# Reshaping an antibody interface against FlaF

The target is the flagellar biosynthesis regulator FlaF from Devosia.

Target sequence: MLLVKAAMGIQRVRDQWPVSFGELRVALTFNRKLWTVFMGSSVRDDNTLPAAVRQNVANLGIFILNETREILLEPTAPAKLDVLININRQLAAGLRGS

Starting antibody Fv, with each chain numbered sequentially: VH: EVQLVESGGGLVQPGGSLRLSCAASEFTFSDYHMSWVRQAPGKGLEWVSVIGTSGSTYYADSVKGRFTISRDNSKNTLYLQMNSLRAEDTGVYYCARFDFYFLRYWGQGTLVTVSS VL: DIQMTQSPSSLSASVGDRVTITCQASQDIGTSINWYQQKPGKAPKLLIFDKSRLATGVPSRFSASGSGTDFTFTISSLQPEDIATYYCHQSHSRNITFGQGTRLEIK

Folding the sequences together gives this model.
Amino acid sequence: MLLVKAAMGIQRVRDQWPVSFGELRVALTFNRKLWTVFMGSSVRDDNTLPAAVRQNVANLGIFILNETREILLEPTAPAKLDVLININRQLAAGLRGS
Amino acid sequence: EVQLVESGGGLVQPGGSLRLSCAASEFTFSDYHMSWVRQAPGKGLEWVSVIGTSGSTYYADSVKGRFTISRDNSKNTLYLQMNSLRAEDTGVYYCARFDFYFLRYWGQGTLVTVSS
Amino acid sequence: DIQMTQSPSSLSASVGDRVTITCQASQDIGTSINWYQQKPGKAPKLLIFDKSRLATGVPSRFSASGSGTDFTFTISSLQPEDIATYYCHQSHSRNITFGQGTRLEIK
Repeated sequence: MLLVKAAMGIQRVRDQWPVSFGELRVALTFNRKLWTVFMGSSVRDDNTLPAAVRQNVANLGIFILNETREILLEPTAPAKLDVLININRQLAAGLRGS
Repeated sequence: EVQLVESGGGLVQPGGSLRLSCAASEFTFSDYHMSWVRQAPGKGLEWVSVIGTSGSTYYADSVKGRFTISRDNSKNTLYLQMNSLRAEDTGVYYCARFDFYFLRYWGQGTLVTVSS
Repeated sequence: DIQMTQSPSSLSASVGDRVTITCQASQDIGTSINWYQQKPGKAPKLLIFDKSRLATGVPSRFSASGSGTDFTFTISSLQPEDIATYYCHQSHSRNITFGQGTRLEIK
């Protein structure tokens, strides 16, 4: 649910134009905070998700945090947001069907 | 290096029409919002229009209803159709690429003169 | 529309001088201000975006700061090649607007 909400927020910035850099920062910060929580949860022993899913969350979380830093440091193309949107939507779909 | 080359400027009478083109190269054109910005002789910069990557368009109030921005991603080309031209539309028209919300790359401009 | 009031409209300074140009927005625009340089007969060039961030390849003598509605652009030590007109630009709203420009000349 929160993964889809974060993806929708990023999608609005991706599709809207021109919008402020502040709106981009808010959308990306929301997703970054969400993934920081997911990464922390993925390493806990009491996590009920399958081990392969937990490893994928940790790996994707690292990628998300790095990509978010690069976009905020030197924004170039709205299309760079597509990978973040897709990761969130794919993980949300996988968690629903797991 | 990013290149933007405007063409189609010229002399036109008030009430006339003109179509500007901007040929884009050295980047993935379809990934970027594109804009027209104009500058009257001896005056400052005035934003005219923007077209987003999804085809959404927005216009300055001074040109709304008279100008139409469009893009052809298969030809890497941005267009501005200008109708019902007025003397105050005279100026250099720049094609510019948004890097998100700021105009990083600009073309050389094409001169539009609206005069009797 | 958000109005950007830029001052001064023209400025004359000597090589090596510290140059300051100001821009005032008619409402709070956060960090959504960008600065452009336009040399005579040329297209504008982005210098600074998101209030204070230098674009790639821009010399460190250029800087900018401010908050809310009041913004400042500074050249710490004027060089001969800095002769240009400088524009602020707000990207806070969909109807983006530019300041009227500041023409900078060397004494």

All structures and binding outcomes here are computed predictions, not measurements.

## The surfaces around target F21 and W17

How does Y to H at heavy position 101, with D to Q at light position 50, look for binding? Unremarkable: predicted binding is about the same. Heavy H101 covers target V19, S20 and F21 as the tyrosine does and adds a hydrogen bond to the V19 backbone, while light Q50 stays against target F21. Light R53 loses its bond to the backbone of target L72, so gain and loss may cancel. The starting design remains the parent sequence.

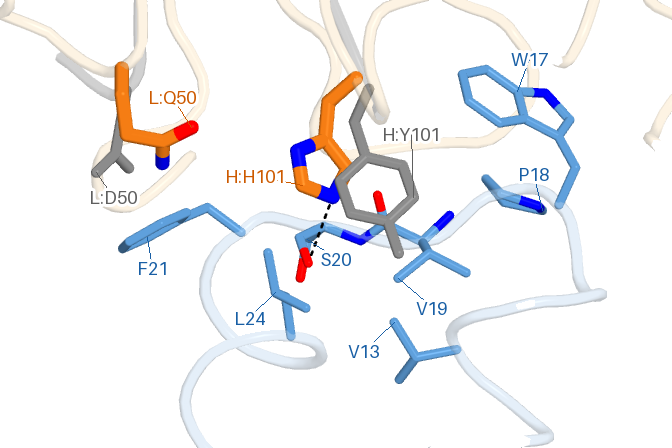
Heavy Y to H at 101 and light D to Q at 50 near target V19, S20 and F21, with old side chains gray, new ones orange and target residues blue. Here and below, any dashes link polar atoms that lie close in one sampled model; a bond that most other predictions lack is treated as absent in the text.

Does S to H at heavy position 56, with Y to F at heavy position 58, strengthen binding? No, it is predicted to stay about level. Heavy H56 only grazes target D15. Heavy F58 still rests on target W17, which suggests that the tyrosine hydroxyl adds little. Neither change is kept.

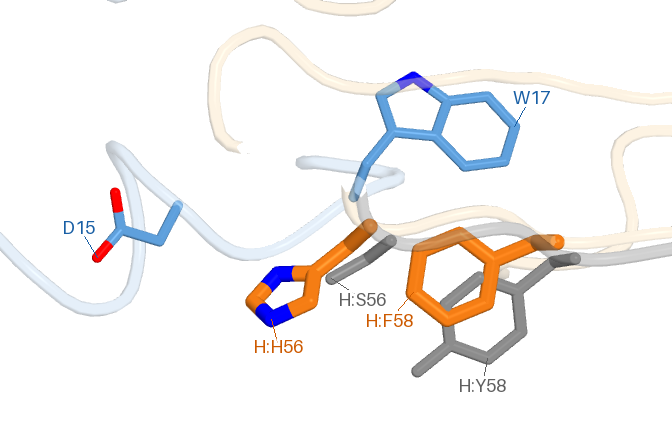
Heavy S to H at 56 and Y to F at 58, with target D15 and W17.

Is binding gained or reduced with H to M at heavy position 33 and V to F at heavy position 50? Reduced, in the prediction, and the pair is dropped. Both original residues touch target W17, and heavy H33 also meets target P78. A bulky phenylalanine could crowd the tryptophan, but the variant cannot be placed reliably, so its contacts offer no explanation.

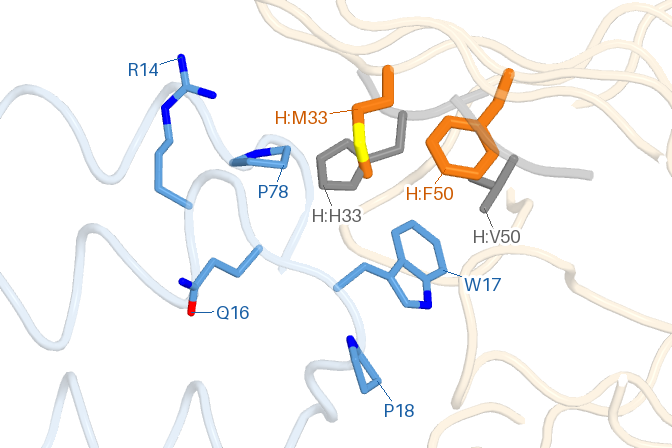
Heavy H to M at 33 and V to F at 50, near target W17, P18 and P78.

Before S to P at light position 32 and R to S at light position 53 go on an order sheet, do they hurt binding? Yes, predicted binding suffers. In the parent sequence, which stays, light S32 skims target S20, F21 and G22, and light R53 hydrogen-bonds to the backbone of target L72 and L73. Serine is probably too short for those bonds, and proline may distort its loop, but the variant has no dependable bound structure to settle it.

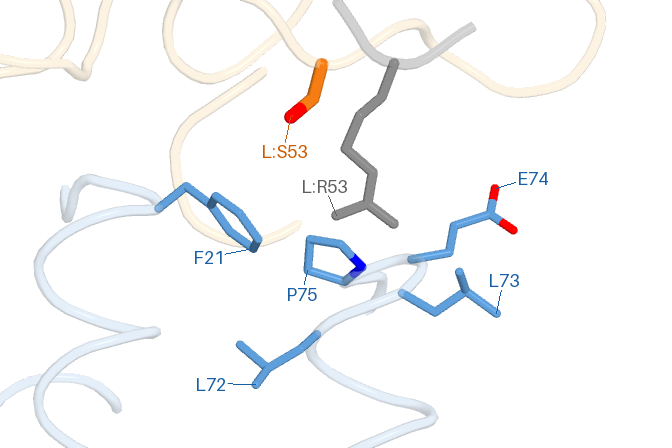
Light R to S at 53, beside target F21, L72, L73 and E74.

## Heavy-chain contacts with target A77 and W17

Is D to G at heavy position 31, with F to W at heavy position 100, a gain, a loss or neutral? Neutral, as modelled, so neither is adopted. Heavy D31 leans on target A79, whereas glycine only brushes that area. Heavy W100 meets the same target residues as the phenylalanine: L24, P75 through P78, and L81. This largely nonpolar patch seems to accept a bigger ring without offering it new partners.

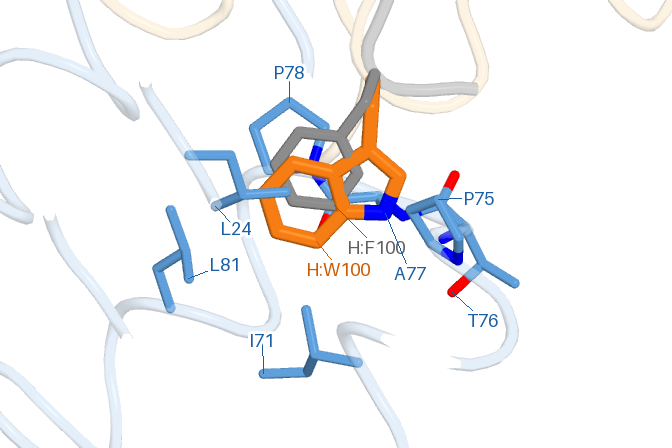
Heavy F to W at 100, among target L24, P75, P78 and L81.

Does Y to S at heavy position 58 improve binding, or is it a liability? It is a predicted liability and is set aside. Serine removes a ring that lies against target W17, a plausible cost while the neighboring residues stay as they are. The variant's placement is too uncertain to confirm this.

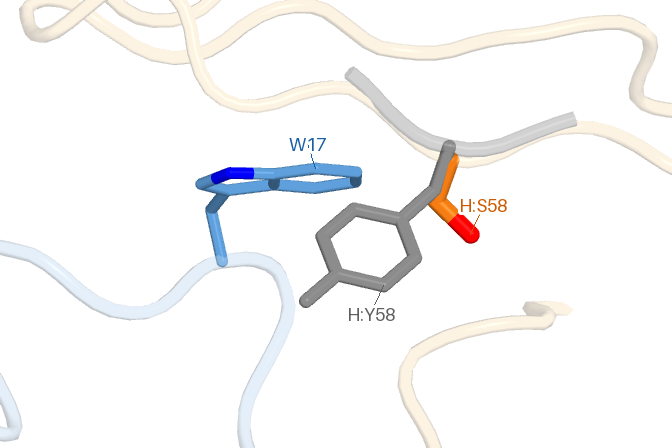
Heavy Y to S at 58 beside target W17, with the variant laid onto the earlier design's pose.

How does Y to F at heavy position 32 look? Unremarkable, with computed binding essentially unchanged. Either ring sits on target A77, so the hydroxyl appears dispensable, although heavy F100 slips away from target T76. The parent sequence stands.

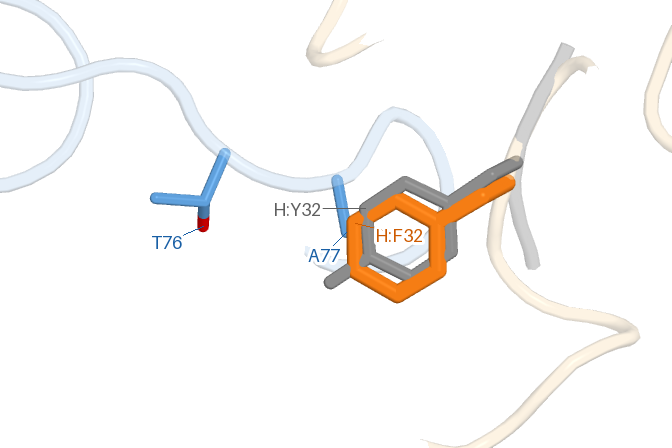
Heavy Y to F at 32, with target T76 and A77.

Does V to P at heavy position 50, together with Y to S at heavy position 58, strengthen binding? No, predicted binding stays about the same, and the pair is not kept. Heavy P50 holds on to target W17, while heavy S58 makes no lasting contact. Heavy F100 leaves target T76, and light R53 nears the like-charged target R25. Since the serine alone is unfavorable, proline apparently compensates, though the contacts do not show how.

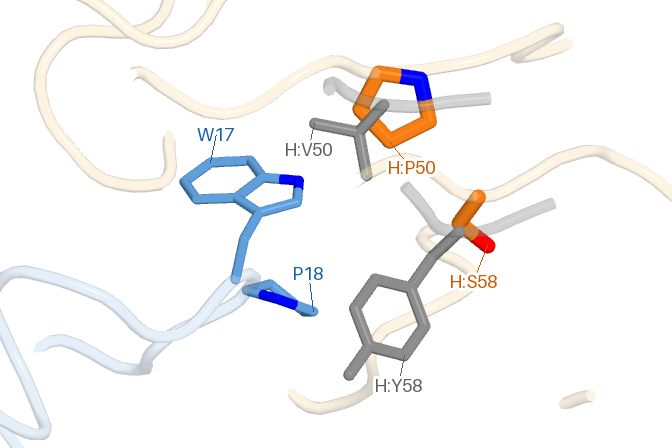
Heavy V to P at 50 and Y to S at 58, with target W17 and P18.

## The target loops at W17 and P75

Is binding gained or reduced with G to L at heavy position 52 and R to K at light position 94? Gained, and by a large predicted margin. Heavy G52 has no stable contact, but leucine lays a hydrophobic side chain against target W17. Light R94 only skims target Q16, W17 and P18, whereas lysine settles against W17 and hydrogen-bonds to it through its own backbone. Enclosing the tryptophan from both chains is the likely benefit, though neither change can claim it alone. Both enter the parent sequence.

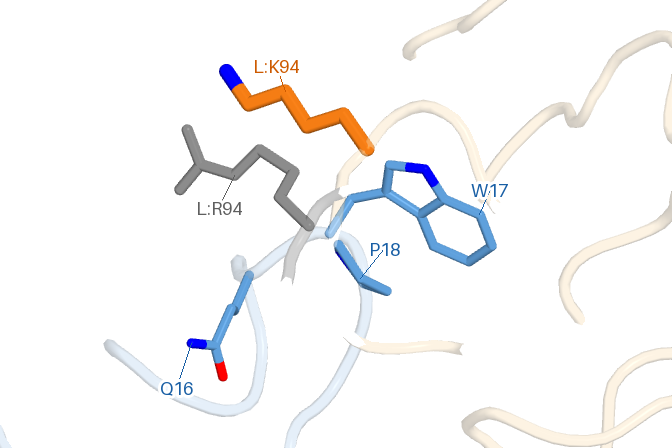
Light R to K at 94, beside target Q16, W17 and P18.

Would ordering Y to I at heavy position 101 mean giving up binding? No, it is predicted to help, and it is carried forward. Isoleucine keeps the contacts with target V19 and F21 and also reaches target P75, while heavy F102 picks up target E74. A branched hydrocarbon may fit better between these nonpolar side chains. The gain comes even though heavy F100 loses its contact and backbone hydrogen bond with target T76, and light R53 gives up its bond to target L73 and approaches target R25.

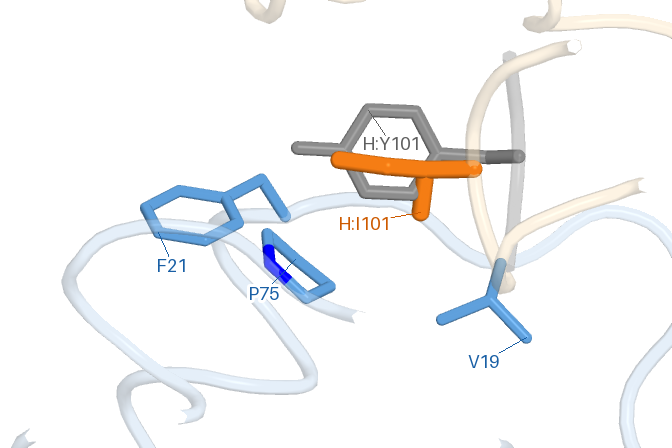
Heavy Y to I at 101, with target V19, F21 and P75.

Should Y to R at heavy position 32, with T to H at light position 56, count as a gain, a loss or neutral? A large predicted loss, so both are discarded. Heavy R32 stays on target T76 and A77, and both it and heavy F100 gain hydrogen bonds to the T76 backbone. Light H56 keeps its backbone bond to target E74 but lacks the one made by threonine's side chain, and heavy H33 loses target P78. Those losses, or the cost of partly burying a charge, may outweigh the new bonds.

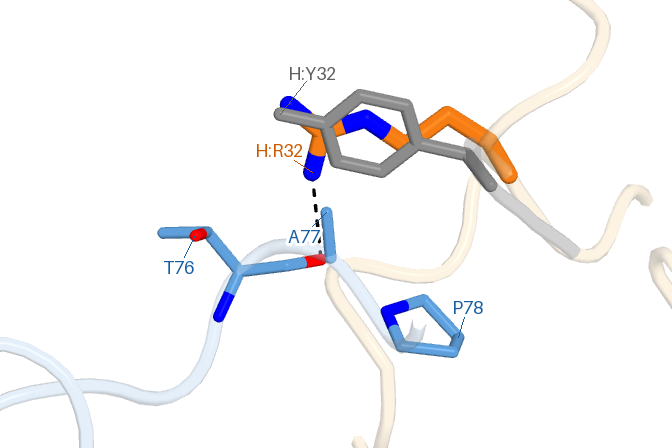
Heavy Y to R at 32, against target T76, A77 and P78.

Does T to L at heavy position 53, with K to W at light position 94, improve binding, or is it a liability? Neither: the prediction is neutral, and the parent sequence holds. Heavy L53 trades a hydrogen bond to target R14 for close contact with R14 and P78. Light W94 retains the backbone bond to target W17 but no longer nestles against it. Elsewhere, heavy D31 gains a backbone bond with target A79, heavy F100 swaps target P75 for R14, and heavy F102 leaves target E74. The exchanges appear to balance.

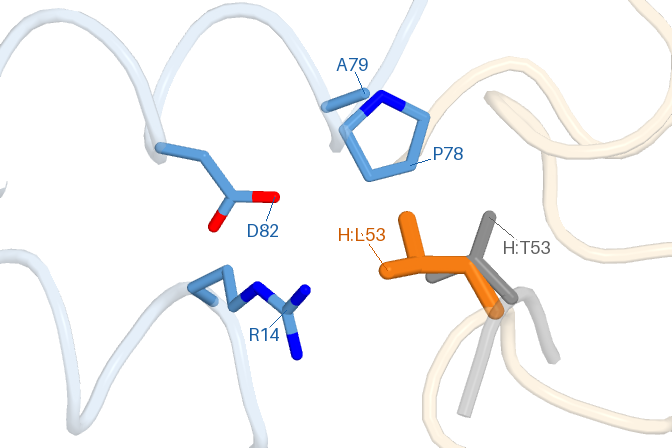
Heavy T to L at 53, near target R14, P78 and A79.

## The rim and center of the interface

What is the outlook for H to S at light position 92? Unremarkable, with modelled binding about the same. Both residues only graze target P18, so this edge position probably contributes little with either. Histidine stays.

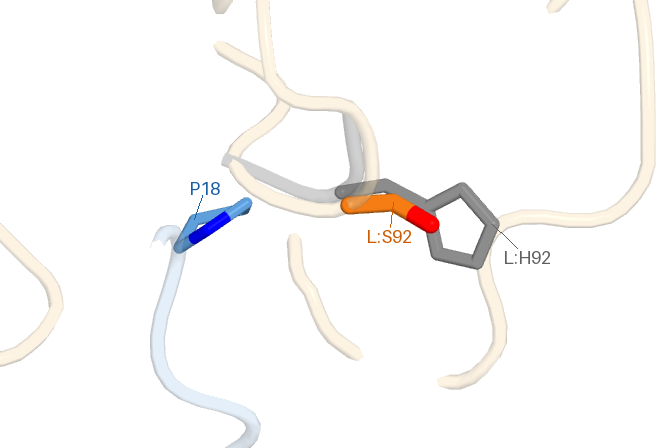
Light H to S at 92, beside target P18.

Does Y to W at heavy position 32, with S to N at light position 32, strengthen binding? No, predicted binding weakens, and neither is retained. Heavy W32 covers target T76 and A77 as before, and light N32 lightly meets target S20 and F21, where serine has no steady partner. Heavy W47 and F100 gain contacts, but heavy D99 loses target T76 and heavy F102 loses target P75. The larger ring may unsettle its neighbors, although the asparagine could also be responsible.

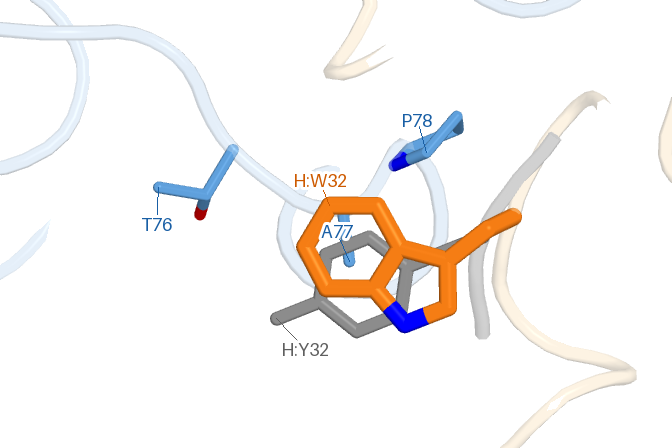
Heavy Y to W at 32, with target T76, A77 and P78.

Is binding gained or reduced with Y to F at heavy position 58 and I to L at heavy position 101? Neither; it is computed to be about level. Heavy F58 preserves the contact with target W17, and heavy L101 spans target V19, F21 and P75 like isoleucine, though heavy F102 loses target E74. Similar chemistry seems to do a similar job, and the parent sequence is unchanged.

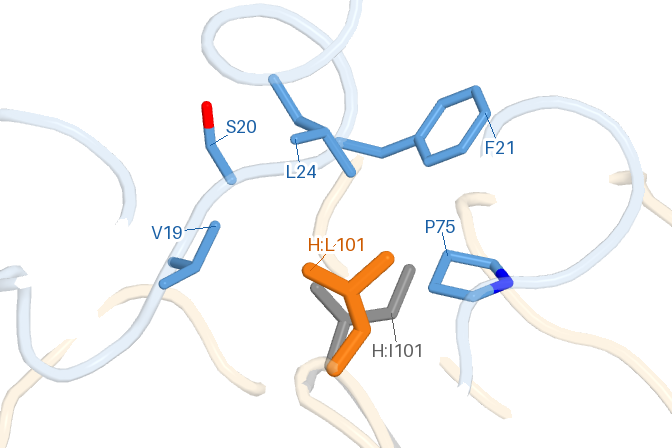
Heavy I to L at 101, among target V19, F21 and P75.

Before anyone orders I to K at heavy position 101 with S to D at light position 32, does the pair hurt? Yes, binding is expected to suffer, so it is left behind. Heavy K101 touches target P18, V19 and F21 and bonds to the V19 backbone, but loses target P75. Light D32, like the serine, finds no stable partner. Heavy F100 gains contacts while heavy F102 and light R53 shed some. A charge may be costly in this nonpolar spot, though the lysine is not tested alone.

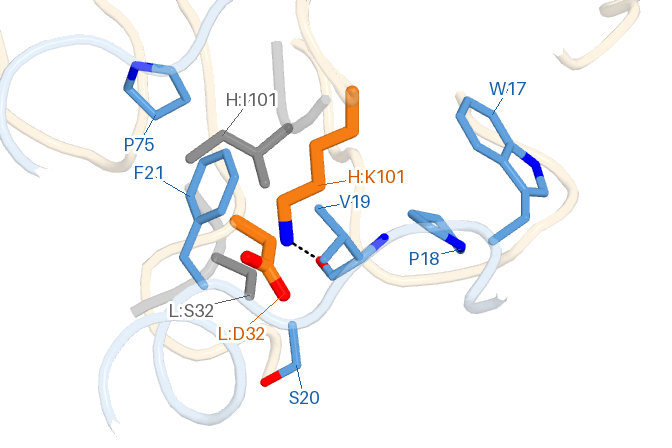
Heavy I to K at 101 and light S to D at 32, near target P18, V19, F21 and P75.

Does A to L at light position 55, with N to P at light position 95, improve binding, or is it a liability? It improves predicted binding, and both changes are kept. Light A55 hardly reaches target E74, whereas the longer leucine lies against it. Light position 95 has no steady contact either way, so any effect of proline is probably through loop shape. Heavy W47 gains target W17, heavy F100 regains its backbone bond with target T76, and light F49 gains target F21. Light F49 and heavy F102 leave target E74, and the light K94 backbone loses its bond to target W17. A closer overall fit is plausible, but the credit belongs to the pair.

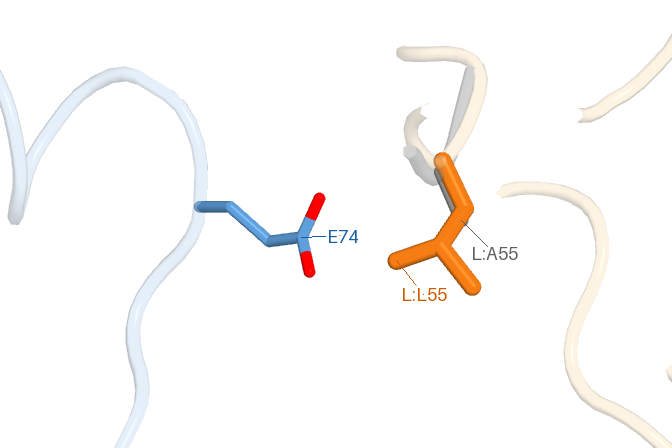
Light A to L at 55, beside target E74.

## The whole interface

The best design is predicted to bind far better than the start. Its heavy chain carries G to L at position 52 and Y to I at position 101. Its light chain carries A to L at position 55, R to K at position 94 and N to P at position 95.

Final sequence: VH: EVQLVESGGGLVQPGGSLRLSCAASEFTFSDYHMSWVRQAPGKGLEWVSVILTSGSTYYADSVKGRFTISRDNSKNTLYLQMNSLRAEDTGVYYCARFDFIFLRYWGQGTLVTVSS VL: DIQMTQSPSSLSASVGDRVTITCQASQDIGTSINWYQQKPGKAPKLLIFDKSRLLTGVPSRFSASGSGTDFTFTISSLQPEDIATYYCHQSHSKPITFGQGTRLEIK

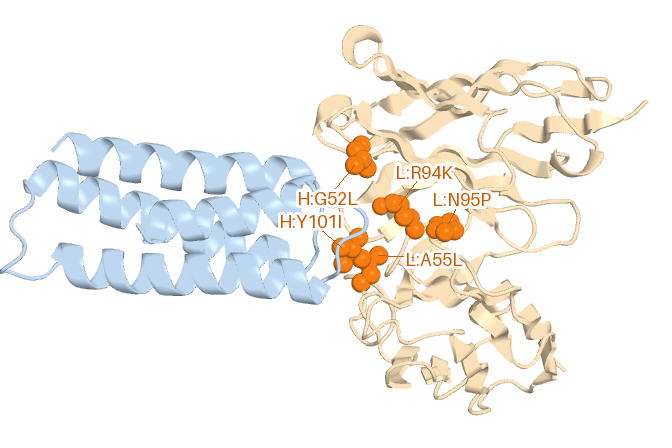
The final complex, with the target pale blue, the binder pale orange and side chains that differ from the start as orange spheres.

The predictions favor surrounding target W17 with nonpolar surface, supplied here by heavy W47, V50, L52, Y58 and F98 and by light K94 and I96. Heavy position 58 accepts either Y or F, while serine is tolerated only alongside heavy P50.

They also favor hydrophobic side chains between the target's two loops: an aromatic at heavy position 100 for target L24, P78 and L81, and I or L at heavy position 101 for target V19, F21 and P75. Heavy position 32 suits Y or F beside target A77. Target E74 is met by light L55, hydrogen bonds from light T56 and a salt bridge from heavy R104.

The predictions discourage lysine at heavy 101, arginine or tryptophan at heavy 32, methionine at heavy 33 with phenylalanine at heavy 50, and serine at light 53 or histidine at light 56, although each warning comes from paired changes. On this surface, they reward a close nonpolar fit more consistently than an extra hydrogen bond.